Side-chain changes in a minibinder designed against a Peribacillus Toprim domain-containing protein

The starting design is a 91-residue helical minibinder that rests its first and third helices against a Toprim domain-containing protein from Peribacillus. All structures here are models, and every gain, loss or neutral effect is a computed estimate rather than a measurement.

Target sequence: MENECSDKVLIVEGVTDKRKVTQILNEKLEIICTNGTISITRLDELVDELTDKDVYILVDADESGEKLRKKLLREMPNASHLYIDRVYRQVADAPLHHLADVLSAGKIEVKRG

Starting design: MSRNARKILNAIEQPIVYARRQVPILERVAGRSPRLRELYELYREMYRIASEAYERYAEALARAPSEEAERRLERAMERLQRIMFRILDLQ

Structure prediction before any mutation:
Amino acid sequence: MENECSDKVLIVEGVTDKRKVTQILNEKLEIICTNGTISITRLDELVDELTDKDVYILVDADESGEKLRKKLLREMPNASHLYIDRVYRQVADAPLHHLADVLSAGKIEVKRG
Amino acid sequence: MSRNARKILNAIEQPIVYARRQVPILERVAGRSPRLRELYELYREMYRIASEAYERYAEALARAPSEEAERRLERAMERLQRIMFRILDLQ
């Protein structure tokens, strides 16, 4: 039977992160940017919108990313958390091969070419 | 296996990978402060709980449904979430 991958959603911090992930994706996946500090209203909207989705969280390995991850962990307790190596600090600065490894470990299909 | 079990196993697998990398790093610095020692212990516990739950339940639930195994997996996830919150508070 068909595998249902259209229900995956990735939350990232910014448009640069989204563009980077989009370069290497090999499946349909909605990517949501928080664009900085997420408001309580926006967070409530995401919780409602994403209740039935397979949610993945990929944020920077810095103070702002950790704050966002903590908010999302509280409000979406079953989300899958993805981590870049702390040496890169930001998703935007991580090499594409590292980002591909991170996404692939989360069972997100990526291009390897 | 149920959709819920699959989602939990996916979510558990990432802490295994990340903790595996963090534990040896933190071991080398755990003596420098109570905060770093607590971080080290938390990442060790995260690795242990996630690895045990994954190894115990992934193959079993793939072969056959089990309400008891799924409940145990859910409880492991709840424990992992509490550890992840504490780690974020310390970092």
């Amino acid at each position: 039977m068909e595998n249902e991958c259209s229900d995956k959603v990735l939350i990232v911090e910014g448009v640069t992160d989204k563009r980077k992930v989009t370069q290497i994706l090999n499946e349909k996946l909605e990517i949501i940017c928080t664009n900085g500090t997420i408001s309580i209203t926006r967070l409530d909207e995401l919780v409602d919108e994403l209740t039935d989705k397979d949610v993945y969280i990929l944020v920077d390995a810095d103070e702002s990313g950790e704050k966002l991850r903590k908010k999302l962990l509280r409000e979406m307790p079953n989300a899958s958390h993805l981590y870049i190596d702390r040496v890169y600090r930001q998703v935007a600065d991580a090499p594409l091969h590292h980002l591909a490894d991170v996404l692939s470990a989360g069972k997100i299909e990526v291009k390897r070419g | 296996m149920s959709r819920n079990a699959r989602k939990i196993l996916n979510a558990i697998e990432q802490p295994i990978v990340y903790a595996r990398r963090q534990v040896p790093i933190l071991e080398r610095v755990a003596g420098r402060s109570p905060r770093l020692r607590e971080l080290y212990e938390l990442y060790r516990e995260m690795y242990r709980i996630a690895s045990e739950a994954y190894e115990r339940y992934a193959e079993a639930l793939a072969r056959a449904p089990s309400e008891e195994a799924e409940r145990r997996l859910e409880r492991a996830m709840e424990r992992l979430q509490r550890i992840m919150f504490r780690i974020l508070d310390l970092q």

On the binder's first helix, Arg3 forms salt bridges with target Asp7 and Asp54, and Arg6 also pairs with that Asp54. Further along, binder Glu13 pairs with target Lys107, Gln14 lies against target His81 and Leu82, and Tyr18 meets target Tyr83. The third helix lays binder Met84, Phe85 and Leu88 along a target helix bearing Glu66, Arg69, Lys70, Leu73 and Arg74. Around them, binder Gln81 hydrogen-bonds to the backbone of target Pro77, and binder Asp89 pairs with target Lys70. Each round changes the binder and is compared with the current lead, initially this design.

Round 1 makes the change Tyr18Glu on the first helix, which is predicted to be advantageous. The glutamate keeps the tyrosine's contact with target Tyr83, while binder Lys7 moves from target Asp54 to the backbone of target Thr51. An aromatic ring appears unnecessary here. An acid may suit the nearby target Arg86, although this model shows no salt bridge between them. The variant becomes the current lead.

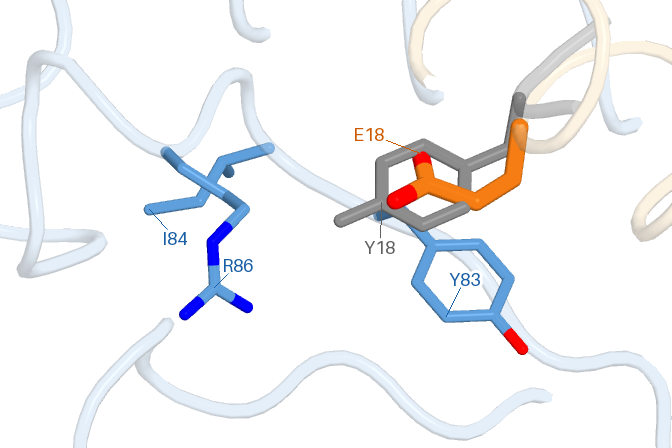
Tyr18Glu beside target Tyr83, Ile84 and Arg86, with the old side chain in gray, the new one in orange and target residues in blue. Only one of the repeated predictions is pictured each time, with dashes for its possible hydrogen bonds; the text follows the consensus of the predictions, so the two can differ.

Round 2 combines Gln14Trp, Glu18Arg, Arg28Ala and Phe85Met, and the predicted effect is strongly negative. The variant cannot be placed reliably on the target. In the lead, binder Gln14 hydrogen-bonds to the backbone of target Ala105, and a bulky tryptophan might disrupt that fit. However, the contacts at binder positions 18 and 85 are altered too, so no single change can be blamed. Binder Arg28 has no lasting contact to lose.

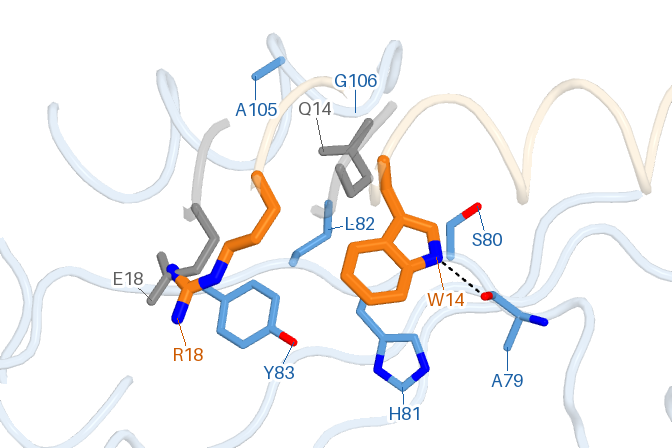
Gln14Trp and Glu18Arg near target His81, Leu82, Tyr83 and Ala105.

In round 3, Arg3Glu, Arg6Lys, Phe85Trp and Leu88Ala together are predicted to be severely damaging. No dependable binding arrangement emerges. The set puts a negative charge beside target Asp7 and Asp54, enlarges the ring facing target Leu73, and removes most of the leucine that covers the target helix. Both ends of the interface are disturbed at once, and their contributions cannot be separated.

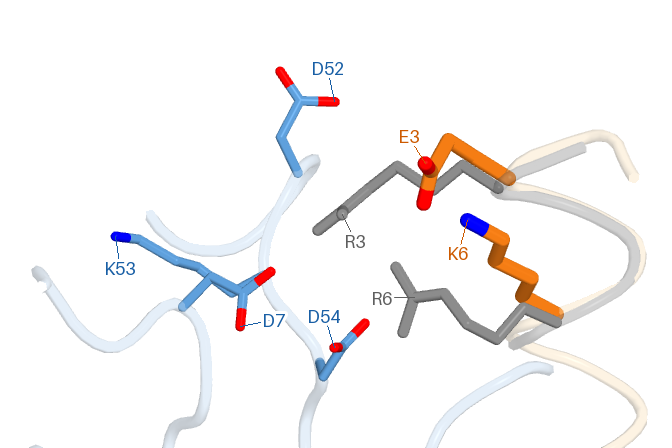
Arg3Glu and Arg6Lys, overlaid on the lead's pose, with target Asp7, Asp52 and Asp54.

Round 4 introduces Arg6Lys, Lys7Arg, Arg21His and Met84Glu, with a large negative predicted effect. The binder's position becomes uncertain. The first two changes preserve charge, whereas histidine shortens the side chain that reaches target Asp85. Glutamate puts a charge where binder Met84 lies against target Leu73 and His81. Burying that charge could be costly, but it is not tested alone.

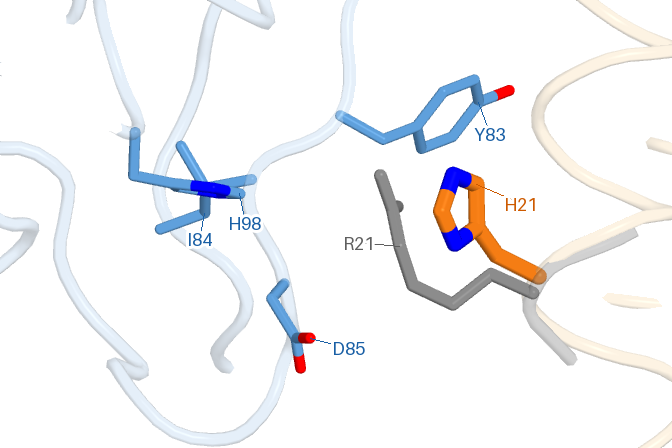
Arg21His, superimposed on the lead's pose, near target Tyr83, Ile84, Asp85 and His98.

Round 5 tests Leu88Tyr by itself, and it is predicted to be highly damaging. In the lead, this third-helix leucine nestles against target Glu66, Arg69 and Lys70, whose side chains offer hydrocarbon stems beneath their charged tips. With tyrosine, the models yield no trustworthy complex. A long, rigid ring probably fits this site poorly.

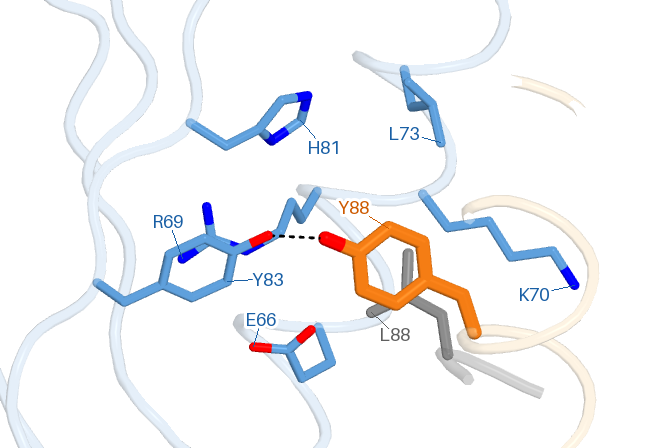
Leu88Tyr among target Glu66, Arg69, Lys70 and Leu73.

The predicted effect of Ile8Tyr, in round 6, is negative. The isoleucine, on the first helix, only grazes target Asn78, and the tyrosine finds no stable partner. Binder Arg3 loses its salt bridge to target Asp54, and binder Gln81 leaves target Pro77 for the backbone of target Leu73. The larger residue seems to shift the binder without adding a contact of its own.

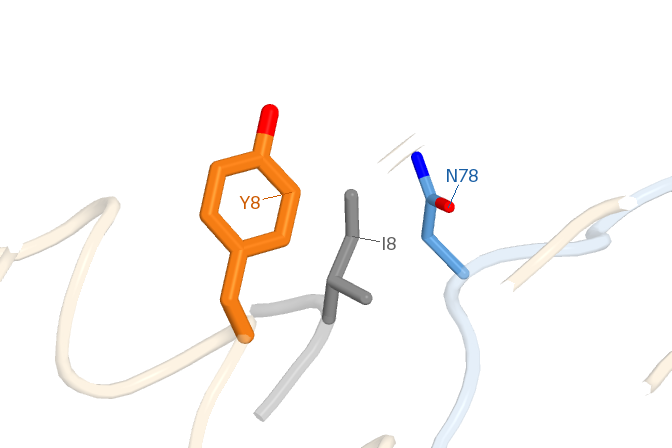
Ile8Tyr next to target Asn78.

Round 7 changes the binder's last residue, Gln91Glu, and this is predicted to be damaging. The neutral glutamine rests against target Glu66, so its replacement brings like charges together. The new glutamate does form a salt bridge with target Arg86, which also gains a salt bridge from binder Glu18 and a hydrogen bond from binder Tyr43. Repulsion near target Glu66 may outweigh these additions.

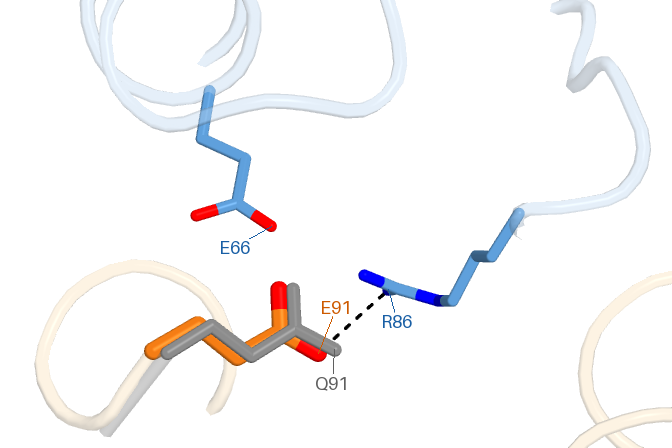
Gln91Glu with target Glu66 and Arg86.

For Asn10Tyr, in round 8, the predicted effect is strongly negative. The asparagine sits midway along the binding stretch of the first helix, in light contact with target Tyr56 and Ser80. With tyrosine there, the binder has no well-defined placement. What looks like spare room may be too narrow for a ring.

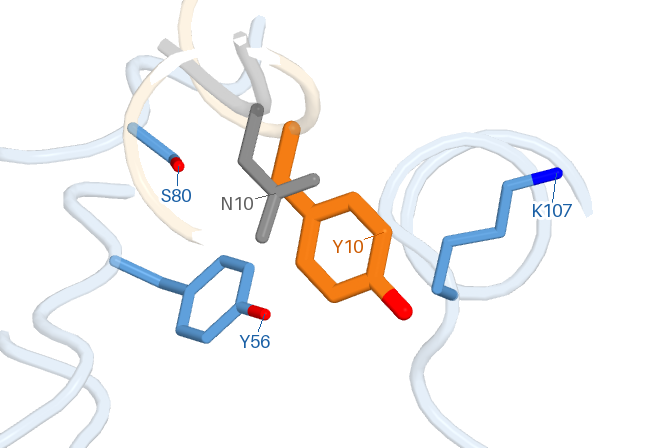
Asn10Tyr near target Tyr56, Ser80 and Lys107.

Round 9 tries Asn10Trp, which is also predicted to be severely damaging. Again the slight contact with target Tyr56 and Ser80 gives way to an unreliable model. The two aromatic results suggest that the binder's helix runs too close to these target strands to carry a bulky side chain here.

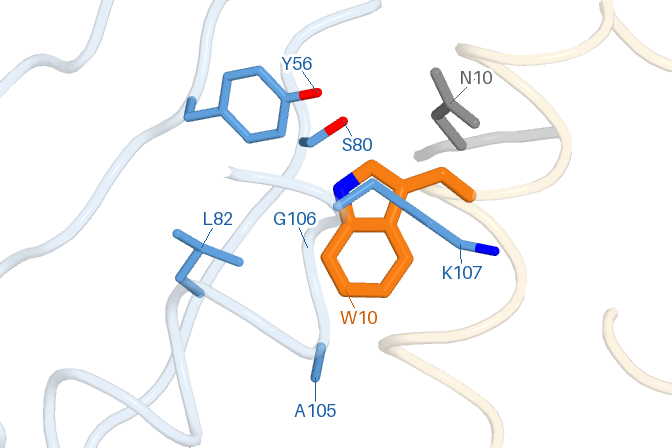
Asn10Trp with target Tyr56, Ser80, Leu82 and Lys107.

Round 10 brings together Ala11Asp, Met77Arg, Phe85Tyr and Leu88Arg, and the predicted effect is heavily negative. The complex is not modelled with any certainty. Binder Ala11 and Met77, which skim the target loop around Asn78, both acquire charges. Binder position 85 gains a hydroxyl, and the arginine at 88 would face the positive target Arg69 and Lys70. Any of these could contribute.

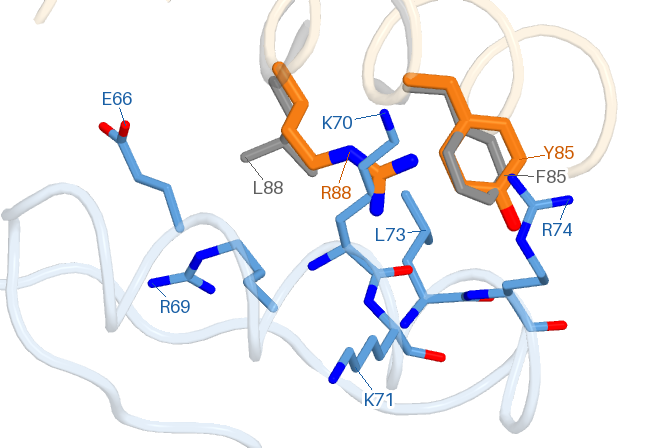
Leu88Arg and Phe85Tyr, laid over the lead's pose, beside target Glu66, Arg69, Lys70, Leu73 and Arg74.

In round 11, the set Arg3Gln, Glu13Arg, Phe85His and Leu88Lys is predicted to be very damaging. No convincing docked structure results. The first two changes remove the charges that pair with target Asp7, Asp54 and Lys107. The other two put polar groups in place of nonpolar ones against the target helix around Lys70. This round cannot distinguish between those explanations.

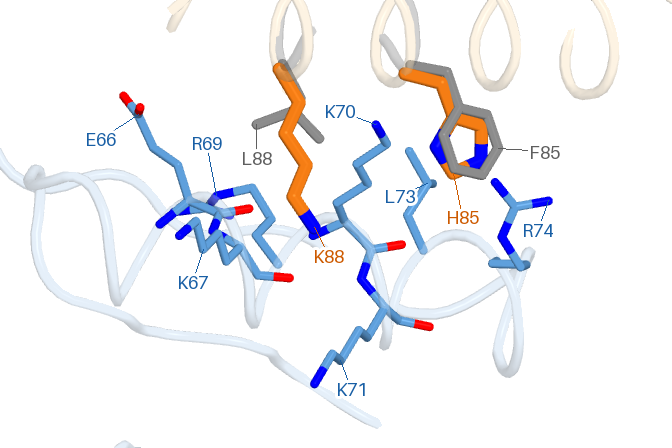
Leu88Lys and Phe85His, overlaid on the lead's pose, with target Glu66, Arg69, Lys70, Leu73 and Arg74.

Round 12 isolates Glu18Arg, and its predicted effect is negative. Arginine still touches target Tyr83, but binder Arg3 loses its salt bridge to target Asp54, and binder Gln81 its hydrogen bond to target Pro77. Tyrosine, glutamate and arginine all reach the same target ring, so charge may be what favors glutamate, given the neighboring target Arg86. The loss is smaller than in round 2, suggesting that the other changes there also mattered.

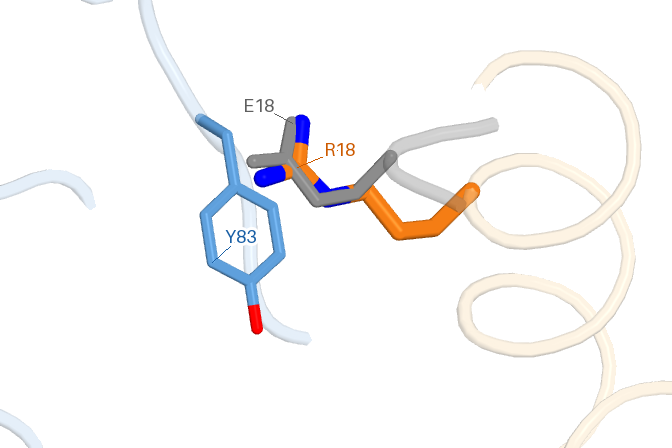
Glu18Arg against target Tyr83.

Round 13 applies Lys7Glu, Arg21Thr, Gln81Phe and Phe85Glu, which are jointly predicted to be highly damaging. The models settle on no credible pose. Binder position 7 turns negative beside the acidic target Asp52 and Asp54, and position 21 is shortened near target Asp85. Position 81 loses the amide that bonds to the target backbone, while 85 presents a charge to target Leu73. The individual costs are unknown.

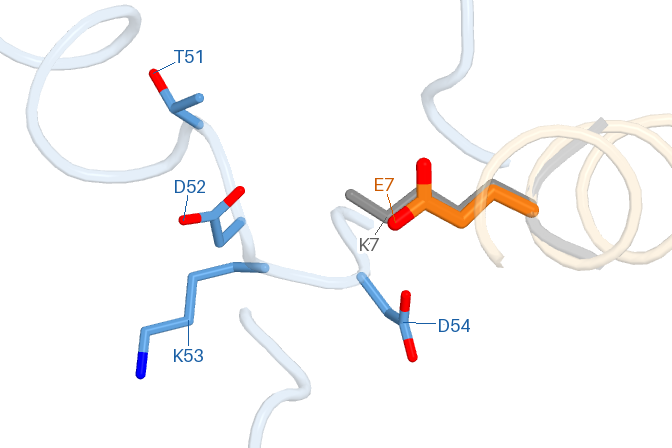
Lys7Glu, superimposed on the lead's pose, near target Thr51, Asp52, Lys53 and Asp54.

Arg6Thr, the change in round 14, is predicted to be damaging. Threonine is short and uncharged, and the salt bridge to target Asp54 disappears. Binder Arg3 also loses its bonds to target Asp54 and the Asp52 backbone. Binder Lys7 shifts onto target Asp54 and binder Asn10 gains a hydrogen bond to target Gly106, apparently without compensating. Binder Arg6 probably helps hold this end of the helix on the acidic patch.

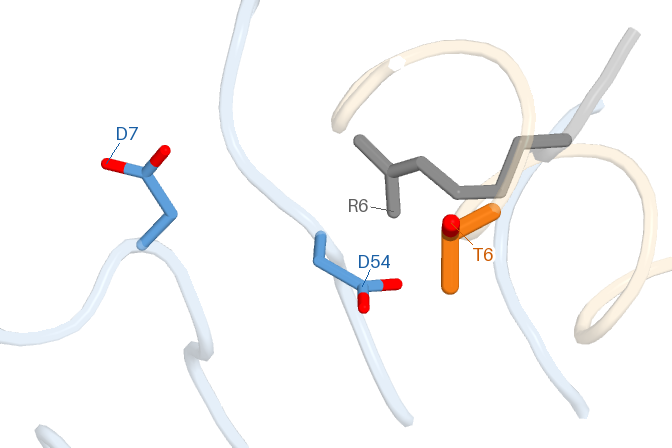
Arg6Thr with target Asp7 and Asp54.

Round 15 makes the change Phe85Ile, and the predicted effect is strongly positive. Isoleucine contacts the same target residues as phenylalanine: Lys70, Leu73 and Arg74. Binder Asn10 and Gln81 gain hydrogen bonds to the backbones of target Gly106 and Leu73, respectively, while binder Lys7 releases target Thr51. A more compact side chain that stays nonpolar may let the helices sit together more closely. This variant is now the current lead.

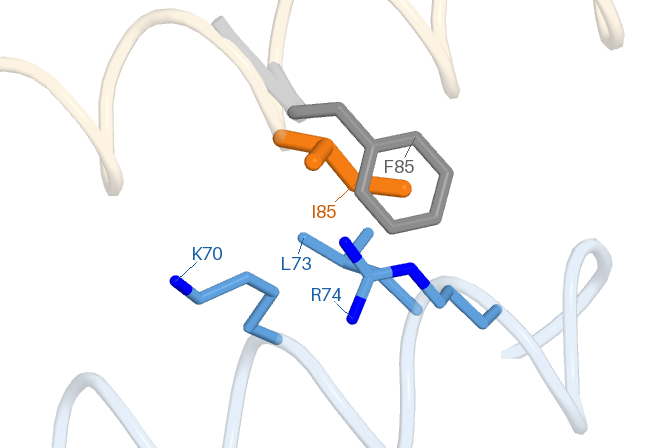
Phe85Ile against target Lys70, Leu73 and Arg74.

In round 16, Pro15Asn, Leu26Ala, Glu67Ala and Gln81Asn are together predicted to be advantageous. Only binder position 81 has a sustained target contact. There the shorter asparagine leans on target Leu73 and hydrogen-bonds to the backbone of target Pro77, where glutamine bonded to that of Leu73. Binder Ile8 settles against target Asn78, and binder Met84 exchanges target His81 for Tyr83. Removing a proline could also relax the first helix, so the gain cannot be assigned to one change. All four carry forward into the current lead.

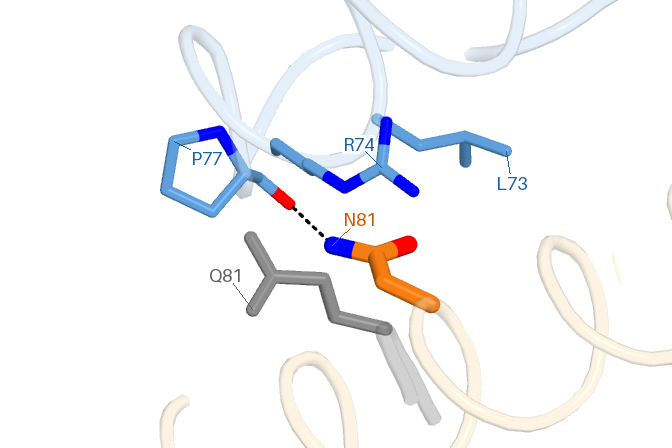
Gln81Asn with target Leu73, Arg74 and Pro77.

Round 17 tests Met77Ser on the third helix, which is predicted to be tolerated. Both side chains merely brush target Pro77 and Asn78, consistent with a peripheral position. Binder Lys7 gains a hydrogen bond to the backbone of target Lys53, and binder Met84 loses contact with target Tyr83. The current lead is retained.

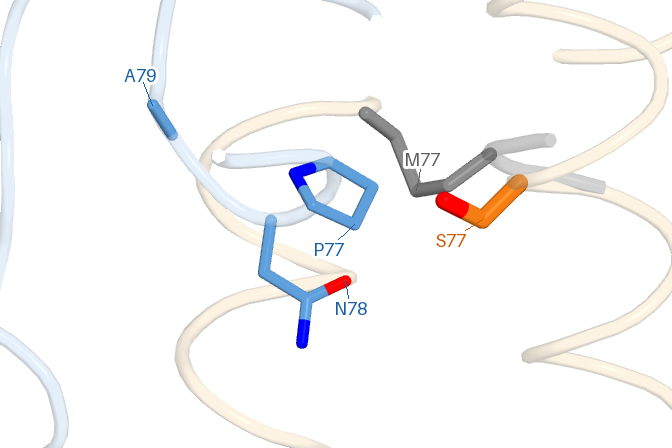
Met77Ser beside target Pro77, Asn78 and Ala79.

The predicted effect of Arg3Asp, in round 18, is about neutral. The aspartate keeps none of the arginine's contacts with target Asp7, Asp52 and Asp54. Binder Lys7 instead hydrogen-bonds to the backbones of target Asp52 and Lys53, which may compensate. Salt bridges so near the chain's end could also be too exposed to contribute much. The lead keeps its arginine.

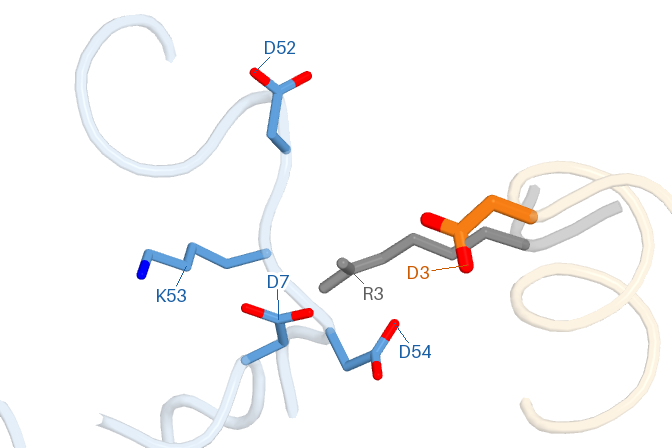
Arg3Asp near target Asp7, Asp52, Lys53 and Asp54.

Round 19 reverses a charge with Glu13Arg, and this is predicted to be tolerated. The salt bridge to target Lys107 gives way to contact between like charges, but the arginine gains a hydrogen bond to the backbone of target Ala105. Binder Ile85 loses contact with target Lys70. These gains and losses appear to balance, and the current lead stands.

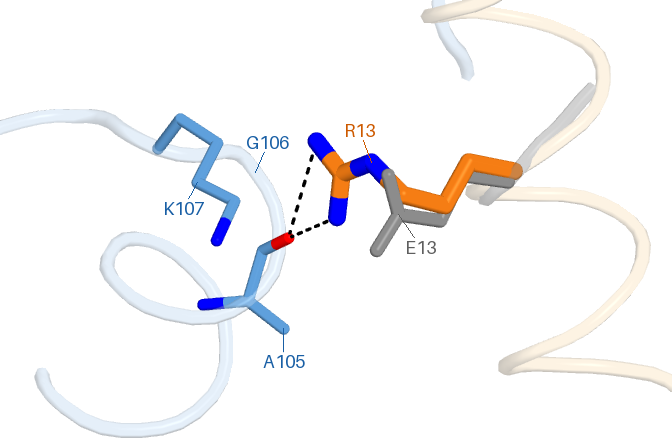
Glu13Arg with target Ala105, Gly106 and Lys107.

The best design overall is the lead from round 16, carrying Pro15Asn, Tyr18Glu, Leu26Ala, Glu67Ala, Gln81Asn and Phe85Ile. It is predicted to be far better than the starting design, and its interface is modelled with confidence.

Final design: MSRNARKILNAIEQNIVEARRQVPIAERVAGRSPRLRELYELYREMYRIASEAYERYAEALARAPSAEAERRLERAMERLNRIMIRILDLQ

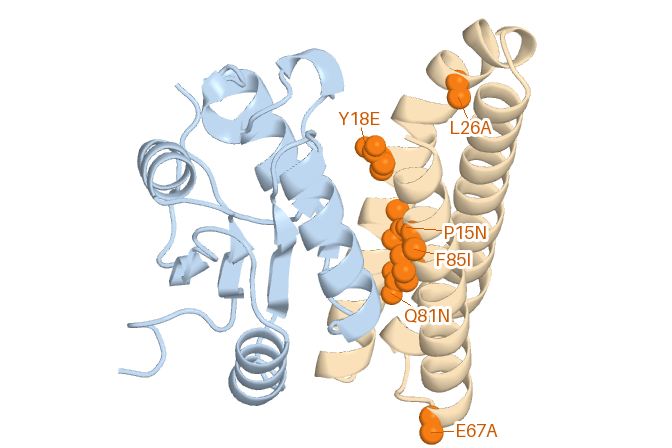
The final complex, with the target in pale blue, the binder in pale orange and side chains that differ from the start as orange spheres.

Against this target, the predictions favor moderately sized nonpolar side chains along the helix bearing target Lys70 and Leu73. Isoleucine at binder position 85 gives the largest predicted gain, and leucine at 88 is strongly preferred to tyrosine. Binder Met84, Asn81 and the Asp89 salt bridge to target Lys70 complete this patch, though none is tested alone. On the first helix, the predictions favor arginine at 6 facing target Asp54, and glutamate at 18 beside target Tyr83. Binder Ala11 and Gln14 supply hydrogen bonds to target Ser80 and Ala105 in the final model, with their separate worth unresolved.

Binder positions 3, 13 and 77 each tolerate the one substitution tested alone, so a modelled salt bridge is not necessarily essential. The predictions disfavor tyrosine at binder positions 8 and 88, bulky aromatics at 10, arginine at 18, threonine at 6, and glutamate at 91 near target Glu66. Polar or charged replacements at 84, 85 and 88 also warrant caution, although that evidence comes only from combined changes.